Designing a minibinder against the autoproteolytic subunit of DNA polymerase V

The binder covers a surface of strands, adjoining loops and a short helix on the autoproteolytic subunit of bacterial translesion DNA polymerase V. Aromatic and aliphatic side chains lie there among arginines and exposed backbone. All structures and binding changes described here are computational predictions, not experimental observations.

Target sequence: MKGDEPMPEPIETPPLMATPAACGFPSPAEQYVDPPLDLNELLVKKPAATYFVRASGDSMIGAGIAPGDILVVDRSLDAFDGAIVIACIDNEFTVKYFRKDEAGIRLEPANPAYPVIRFSGDKELRLFGIVTACIRQFQRHG

Starting binder, 63 residues: PSRKMSEKDMELLEKLMDQLDEAIENGDDEALIMEIQEQMMRIMDPNFERDENGGRPILHLPI

Predicted complex (target, then binder):
């Protein structure tokens, strides 16, 4: 009789056996039919870190974000060069490109009518998440 | 038009962000997480309204 001394593991996520349906084998019928689109599953990867913002300005029109669009924002993501971020500068919120190179960090608009915002350190930049999607609703007449 | 947050609101918001991150990391109750999120949204958007059907609210920030 072998010893019954299982090695306890730190459990940071549910056991793999507890989530086989999410990564399980599709039935033959599923292989031939596209699954239904679930916009929450598509757009909200981490519900606890995700919020939605209505854009009202046009500083990012060159990035495809127009006034009235809904932005999906994820606070769990780290900023990277080229990310679109919600930031707070001088206690005012803004949406801009986050740009980082050897010269430092700057926030860039996607509209030449707006200035580039430059920083000398991380303490003055407050990030409130990365914009991961943009949802635009057109008028419905029928 | 732009809205400049008070330093007091900014400090409270940062404290709530830390509390939210800690609650998520600790695997705390989902109801606590949602309550912290709602408090943050009320600070960020003074016109914040809870969705009557329990859906996800949309913040109106001057951005």
């Amino acid at each position: 009789m072998k010893g019954d001394e299982p090695m306890p593991e730190p459990i940071e996520t549910p056991p793999l056996m507890a989530t086989p349906a999410a990564c399980g084998f599709p039935s033959p019928a599923e292989q031939y039919v596209d699954p239904p689109l679930d916009l929450n599953e598509l757009l909200v990867k981490k519900p606890a870190a995700t919020y939605f913002v209505r854009a009202s300005g046009d500083s990012m029109i060159g990035a495809g974000i127009a006034p009235g669009d809904i932005l999906v924002v994820d606070r769990s993501l780290d900023a990277f060069d080229g990310a679109i971020v919600i930031a707070c500068i001088d206690n005012e919120f803004t949406v801009k490109y986050f740009r980082k190179d050897e010269a430092g960090i700057r926030l860039e608009p996607a509209n030449p009518a707006y200035p580039v915002i430059r920083f000398s350190g991380d303490k003055e930049l407050r990030l409130f998440g990365i914009v991961t999607a943009c949802i635009r609703q057109f008028q419905r007449h029928g | 038009p732009s809205r400049k947050m008070s330093e007091k609101d900014m400090e409270l918001l940062e404290k709530l962000m830390d509390q939210l991150d800690e609650a998520i990391e600790n695997g705390d109750d989902e109801a606590l997480i949602m309550e912290i999120q709602e408090q943050m949204m009320r600070i960020m958007d003074p016109n914040f309204e809870r969705d009557e059907n329990g859906g996800r609210p949309i913040l109106h920030l001057p951005i």

The binder has two helices between two extended ends. Its N-terminal segment meets target Asp90 to Phe93. Its helices span target Ala48, Tyr51, Arg75, Arg126 and Phe128, and its C-terminal tail runs alongside target Phe52 to Gly57. Each variant is built from the best design so far and compared with it, beginning with the starting binder.

Were the binder to carry M10I/P57W/L59I, how would it fare against the target?

Result: Likely worse than the starting design. Binder Ile10 loses the contacts that methionine makes with target Cys88 and Phe128. In the tail, Trp57 adds a backbone hydrogen bond to target Phe52 and Ile59 keeps the leucine's contacts, but neighbouring binder Ile58 and Ile63 each lose some packing. The cost cannot be assigned to one edit.

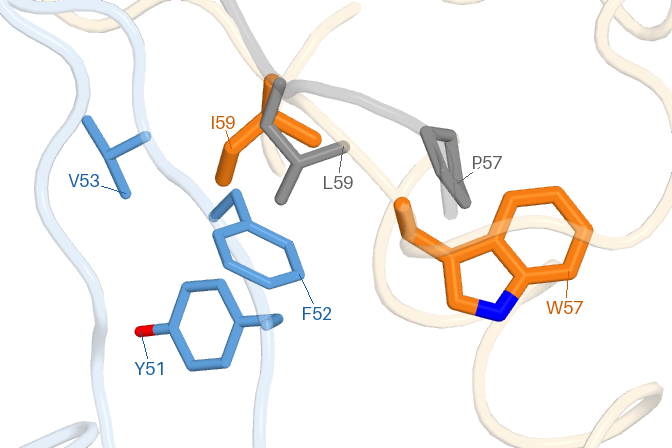
L59I and P57W near target Tyr51, Phe52 and Val53, with old side chains gray, new ones orange and target residues blue. These views use one predicted model apiece and draw its polar contacts as dashes; only those that persist from model to model count as bonds in the text.

Is the M10Y/I63F variant predicted to bind more tightly than the best design so far?

Result: No, predicted binding is weaker. Binder Tyr10 stays against target Cys88 and Asn91 but leaves Arg126 and Phe128. Binder Phe63 still lies among target Val53, Phe93 and Val95, yet loses the backbone pairing with Ser56 and Gly57. A ring may be too bulky to fit there with the main chain in place.

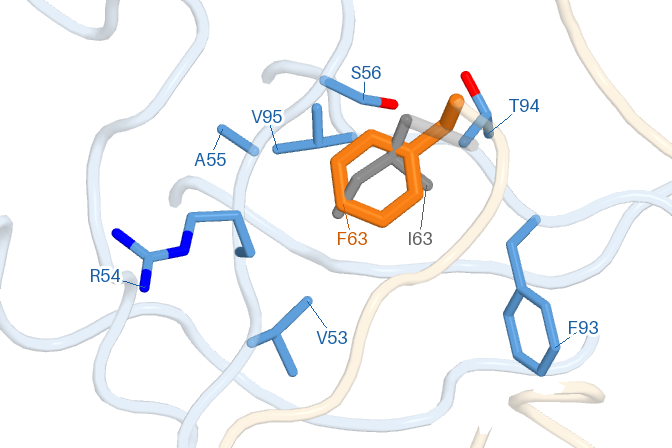
I63F near target Val53, Ser56, Phe93 and Val95.

Would swapping in R3Q/Q37K/H60L improve the design?

Result: No, the model predicts a setback. Binder position 3 remains peripheral, and Leu60 rests on target Arg54 as histidine does. The clearest change is at binder Lys37, which trades glutamine's hydrogen bond and packing at target Ala48 for contacts with Thr50 and Tyr51. Losing that hold on the short helix may be the cost.

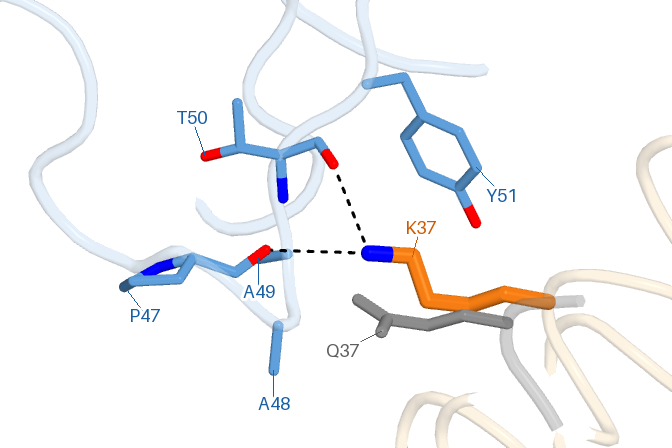
Q37K beside target Pro47 to Tyr51.

What would you expect M44A/L59F to do to binding?

Result: Probably weaken it greatly. The model cannot place this variant reliably. In the starting design, binder Met44 touches target Tyr51 and Phe93, while binder Leu59 lies against Tyr51 and Val53. Alanine could leave a hollow in this hydrophobic patch, and phenylalanine could crowd it.

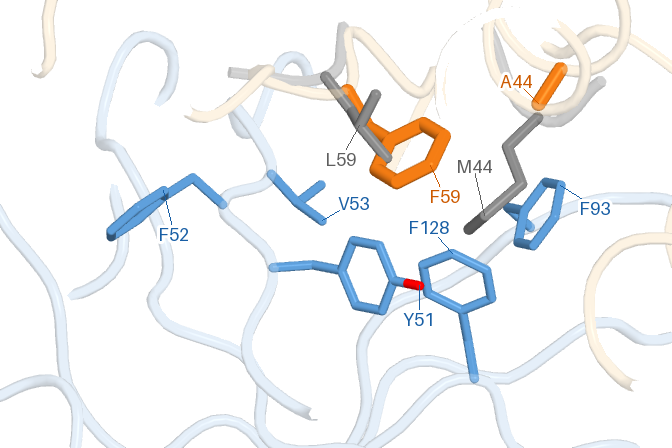
L59F and M44A near target Tyr51, Val53 and Phe93.

How would a binder carrying M5R/M44N fare?

Result: Likely far worse, with no dependable bound structure. Both original methionines contact target Phe93. Replacing them with charged and polar side chains presumably leaves that ring without suitable partners.

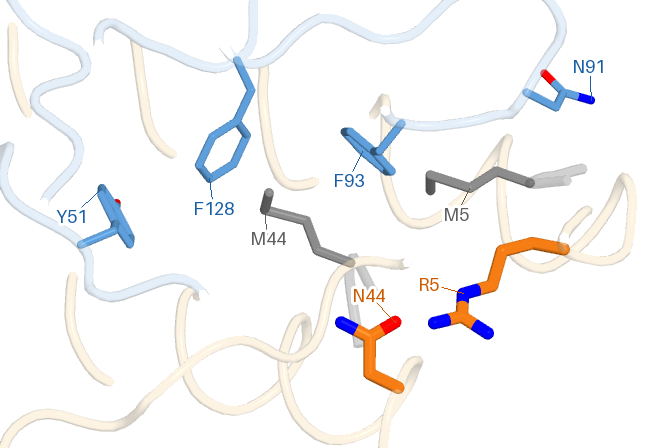
M5R and M44N near target Tyr51, Asn91, Phe93 and Phe128.

Does M5I/M10R/I58E tighten predicted binding?

Result: No, it is essentially unchanged. Binder Ile5 keeps the backbone pairing with target Asn91 and the contact with Phe93. Binder Arg10 leaves target Arg126 and Phe128 but hydrogen-bonds to Asn91. Binder Glu58 gives up target Val53 and Ile70 while forming a salt bridge with Arg54. New polar contacts may offset the lost packing, and the starting design stays.

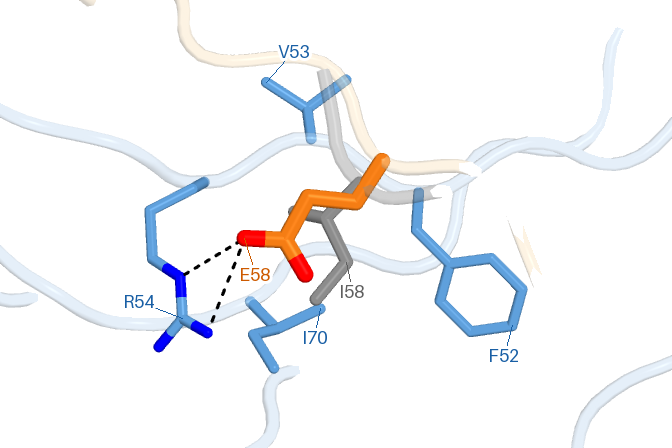
I58E near target Phe52, Val53, Arg54 and Ile70.

Would switching to L20F/I58T/L59Q be an improvement?

Result: No, a large setback is predicted. Binder Phe20 gains packing against target Ala49 and Arg75, but the tail loosens. Binder Thr58 has no stable contact, and Gln59 only grazes the target, without leucine's backbone bonds to Phe52 and Arg54. This suggests that the strand pairing relies on side chains holding it in place.

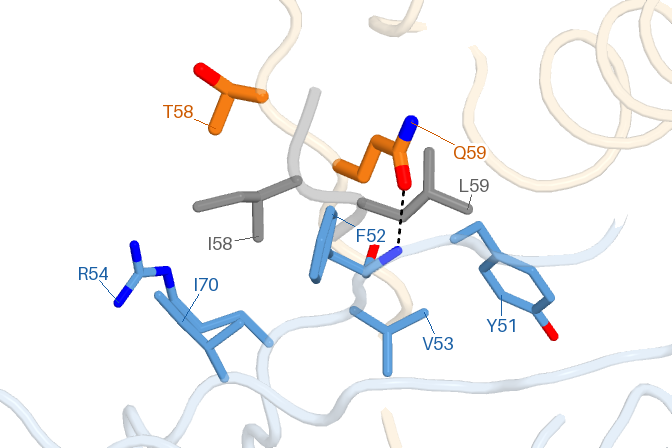
L59Q and I58T near target Tyr51 to Arg54 and Ile70.

What should K4R/E14L/I63A do to the strength of binding?

Result: Probably weaken it. Binder Arg4 gains a salt bridge with target Glu92. Leu14 loses glutamate's bridge to target Arg126, although binder Asp18 forms one instead. Binder Ala63 loses isoleucine's packing against target Val53, Thr94 and Val95, along with its backbone bonds. A methyl group is probably too small to anchor the tail's end.

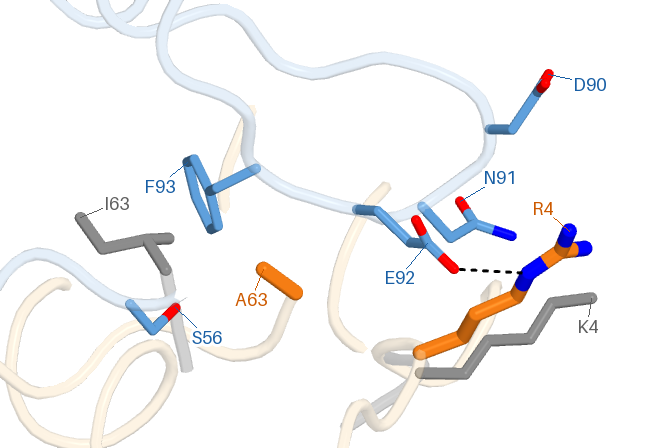
I63A and K4R near target Ser56 and Asp90 to Phe93, with the old binder laid onto the new pose.

If the binder carried R56A/I63Q, how would it compare with the best design so far?

Result: Likely worse. Binder Ala56 still touches target Phe52 but cannot make arginine's hydrogen bonds to the backbone of Pro47 and Thr50. Binder Gln63 lies against target Ser56 and Gly57, out of contact with Val53, Phe93 and Val95. Its polar amide plausibly suits that hydrophobic pocket poorly.

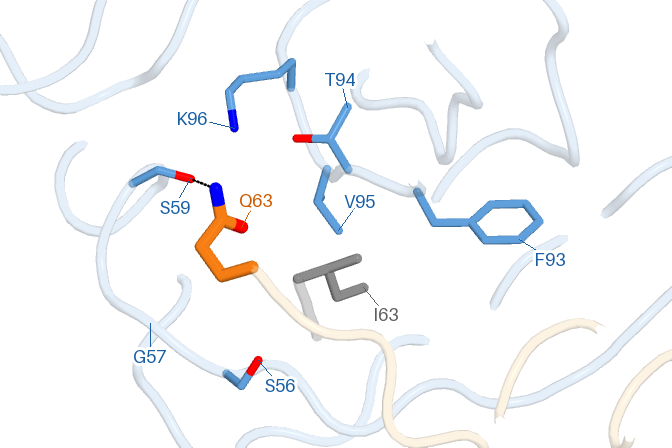
I63Q near target Ser56, Gly57 and Phe93 to Lys96.

Is S2K/L13F/L61D expected to bind more tightly?

Result: No, predicted binding is much weaker, and the binder's placement is uncertain. Originally, binder Ser2 hardly reaches the target, Leu13 touches target Phe128, and Leu61 covers target Val53 and Phe93. Putting aspartate's charge against that nonpolar pair is a likely problem, though the larger Phe13 could contribute.

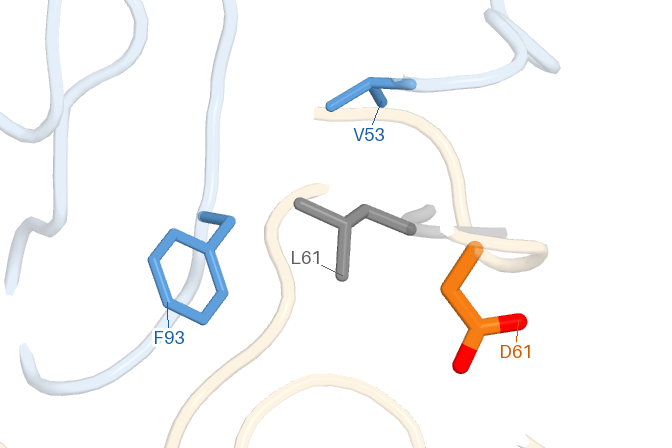
L61D near target Val53 and Phe93, with the variant laid onto the earlier design's pose.

Would the S2Y/M44Y variant improve our hit?

Result: No, the prediction is a severe setback, without a trustworthy complex. Binder Ser2 is peripheral, so suspicion falls on position 44. A rigid tyrosine may not fit where flexible methionine meets target Tyr51 and Phe93. Small, polar and aromatic replacements there have now all accompanied large predicted losses.

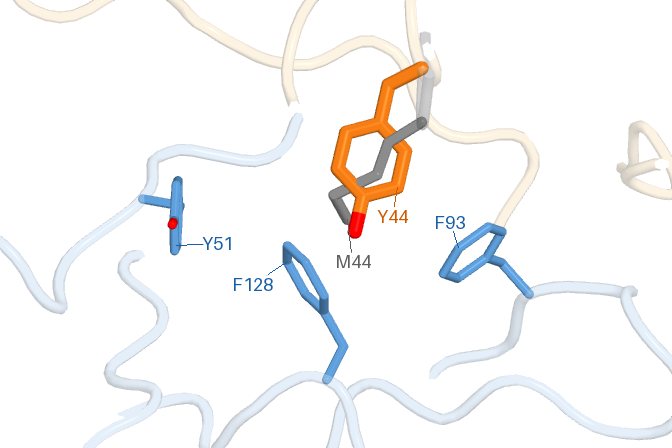
M44Y near target Tyr51, Phe93 and Phe128.

What effect, if any, would you expect from K4H/M10D?

Result: Probably weaker binding. Binder His4 hydrogen-bonds to target Glu92 but lacks lysine's contacts with Asp90 and Asn91. Binder Asp10 forms a salt bridge with target Arg126 and leaves Cys88 and Phe128. Binder Glu14 meanwhile loses its own bridge to that arginine, so the new charge seems to replace an interaction rather than add one.

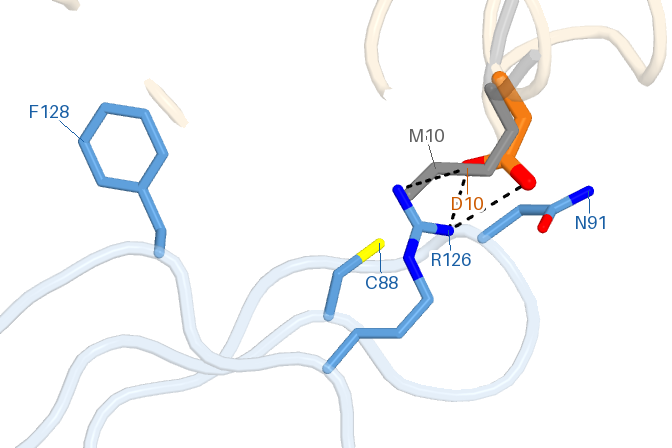
M10D near target Cys88, Asn91, Arg126 and Phe128.

How would the binder fare with M5E/L20M?

Result: Likely worse. Binder Met20 gains contact with target Arg75, but Glu5 keeps neither methionine's backbone bonds to target Asn91 nor its packing against Phe93. Binder Lys4 also leaves target Glu92. A nonpolar side chain at position 5 appears to help hold this segment down.

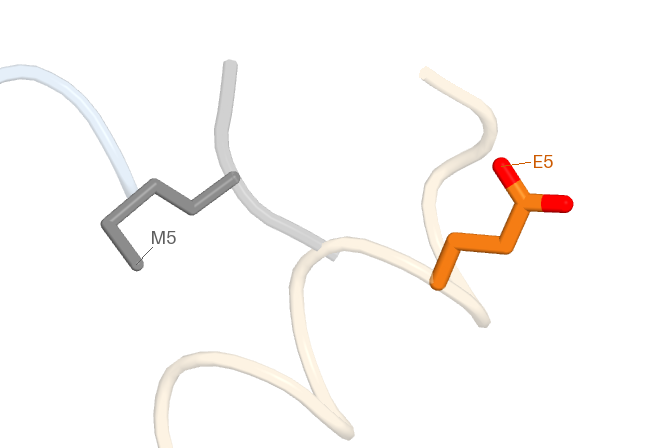
M5E, with the old binder laid onto the new pose and no target residue close enough to be drawn.

Does the model give M10N/I58N/I63Y a tighter hold on the target?

Result: No, predicted binding is far weaker, and no reliable arrangement emerges. Asparagines replace binder Met10, near target Cys88 and Phe128, and binder Ile58, near target Phe52 and Ile70. Tyrosine also brings a bulky ring to the pocket at the tail's end. Any of these could contribute.

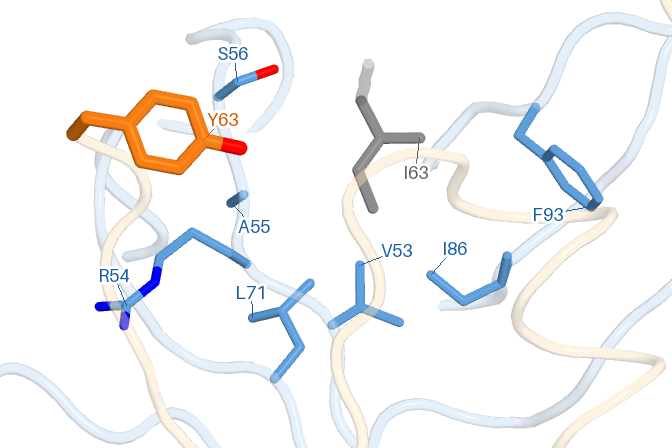
I63Y near target Val53, Leu71, Ile86 and Phe93, with the variant laid onto the earlier design's pose.

Would adopting L61A/I63E be a step forward?

Result: No, a major setback is expected, and the model finds no convincing way to seat the binder. Binder Leu61 and Ile63 both cover target Val53 and Phe93 in the starting design. Shrinking one and charging the other probably removes much of the tail's hydrophobic grip.

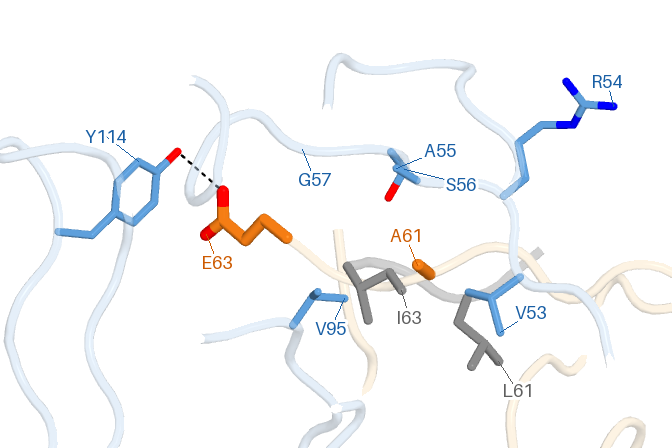
I63E and L61A near target Val53 to Gly57, Val95 and Tyr114.

What might K4R/M5L/L59I do to binding?

Result: Probably strengthen it, so this becomes the best design so far and all three edits carry forward. Binder Arg4 hydrogen-bonds to the backbone of target Asp90, while Leu5 and Ile59 preserve their predecessors' contacts. Binder Leu61 gains a backbone bond to target Arg54, though Ile63 loses one to Ser56. Isoleucine's preference for extended strands may help at position 59. Still, K4R and L59I each also appear in a poorer variant, and no edit can take the credit alone.

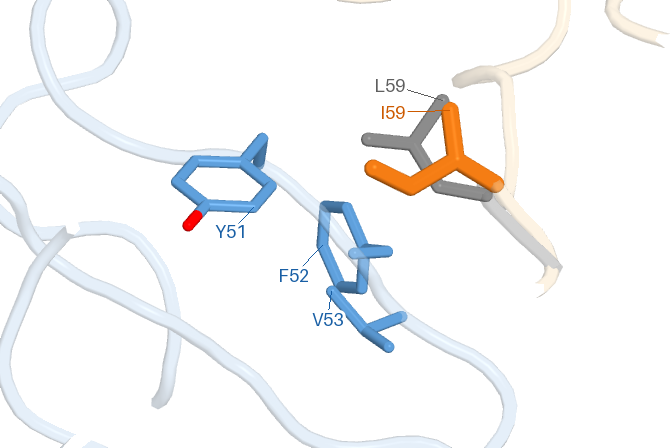
L59I beside target Tyr51, Phe52 and Val53.

With Q37L/P57R added, how would the binder compare with this new best design?

Result: Likely far worse. Binder Arg57, like proline, only brushes target Phe52. Binder Leu37 shifts to target Tyr51 and loses glutamine's packing and hydrogen bond at Ala48, a bond its side chain cannot make. As with Q37K, leaving Ala48 accompanies a poorer prediction, although removing proline could also unsettle the tail.

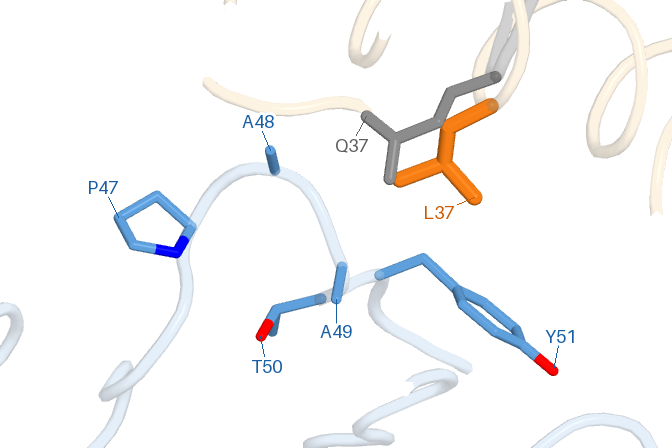
Q37L beside target Pro47 to Tyr51.

Is the L20H/P62N variant predicted to bind more tightly than the best design so far?

Result: Yes, predicted binding is tighter, and both edits are kept. Where leucine hardly reaches the target, binder His20 lies against target Tyr51 and Arg75 and hydrogen-bonds to Arg75 and the Ala48 backbone. Binder Asn62 adds a hydrogen bond to target Ser56, which proline only skims. Binder Asp18 and Asp21 gain salt bridges with target Arg126, while binder Met10 and Leu13 leave target Phe128. Both edits seem to turn marginal positions into useful polar contacts, though their shares cannot be separated.

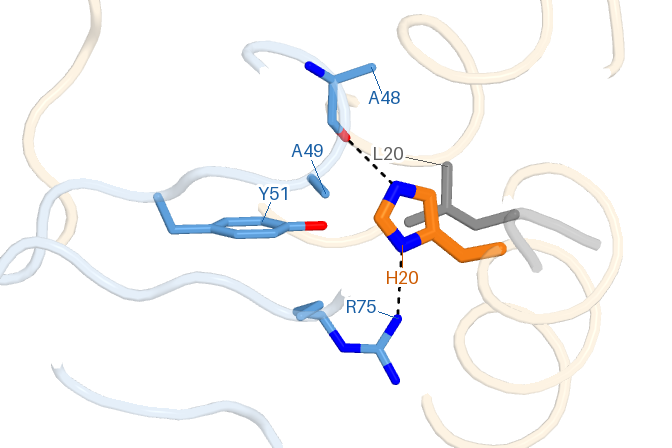
L20H near target Ala48, Ala49, Tyr51 and Arg75.

The best design overall carries K4R/M5L/L20H/L59I/P62N. It is predicted to bind far better than the starting design, and its interface is modelled with confidence.

Final binder: PSRRLSEKDMELLEKLMDQHDEAIENGDDEALIMEIQEQMMRIMDPNFERDENGGRPIIHLNI

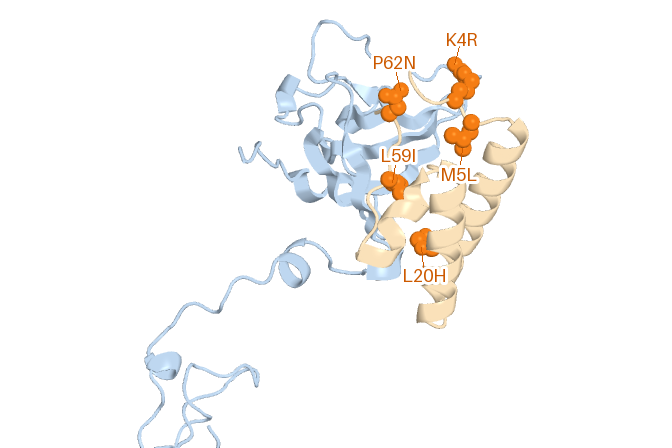
The whole final complex, with the target pale blue, the binder pale orange and side chains that differ from the start as orange spheres.

What, then, does this target want? Since edits always come in groups, each preference is an inference. The predictions favor a binder tail paired with the backbone of target Phe52 to Gly57 and secured by aliphatic side chains: isoleucine or leucine at 59, leucine at 61 and isoleucine at 63. These cover target Val53, Phe93 and Val95. Variants with small, polar, charged or aromatic replacements at these positions all fare worse. Binder position 58 seems more forgiving, accepting a glutamate that reaches target Arg54.

The predictions also favor keeping binder Met44 against the target's aromatic patch. At binder position 5, they favor leucine, isoleucine or methionine beside target Phe93, with the backbone bonded to Asn91, and disfavor either charge.

Around this core, the favored polar groups have specific partners: binder Gln37 and His20 at the backbone of target Ala48, Arg4 at target Asp90 and Glu92, Asn62 at target Ser56, and Asp18 and Asp21 facing the target's Arg126 and Arg75 pair. Avoid giving up the Gln37 hydrogen bond, and do not expect a new salt bridge to make up for a lost hydrophobic anchor or a broken strand pairing.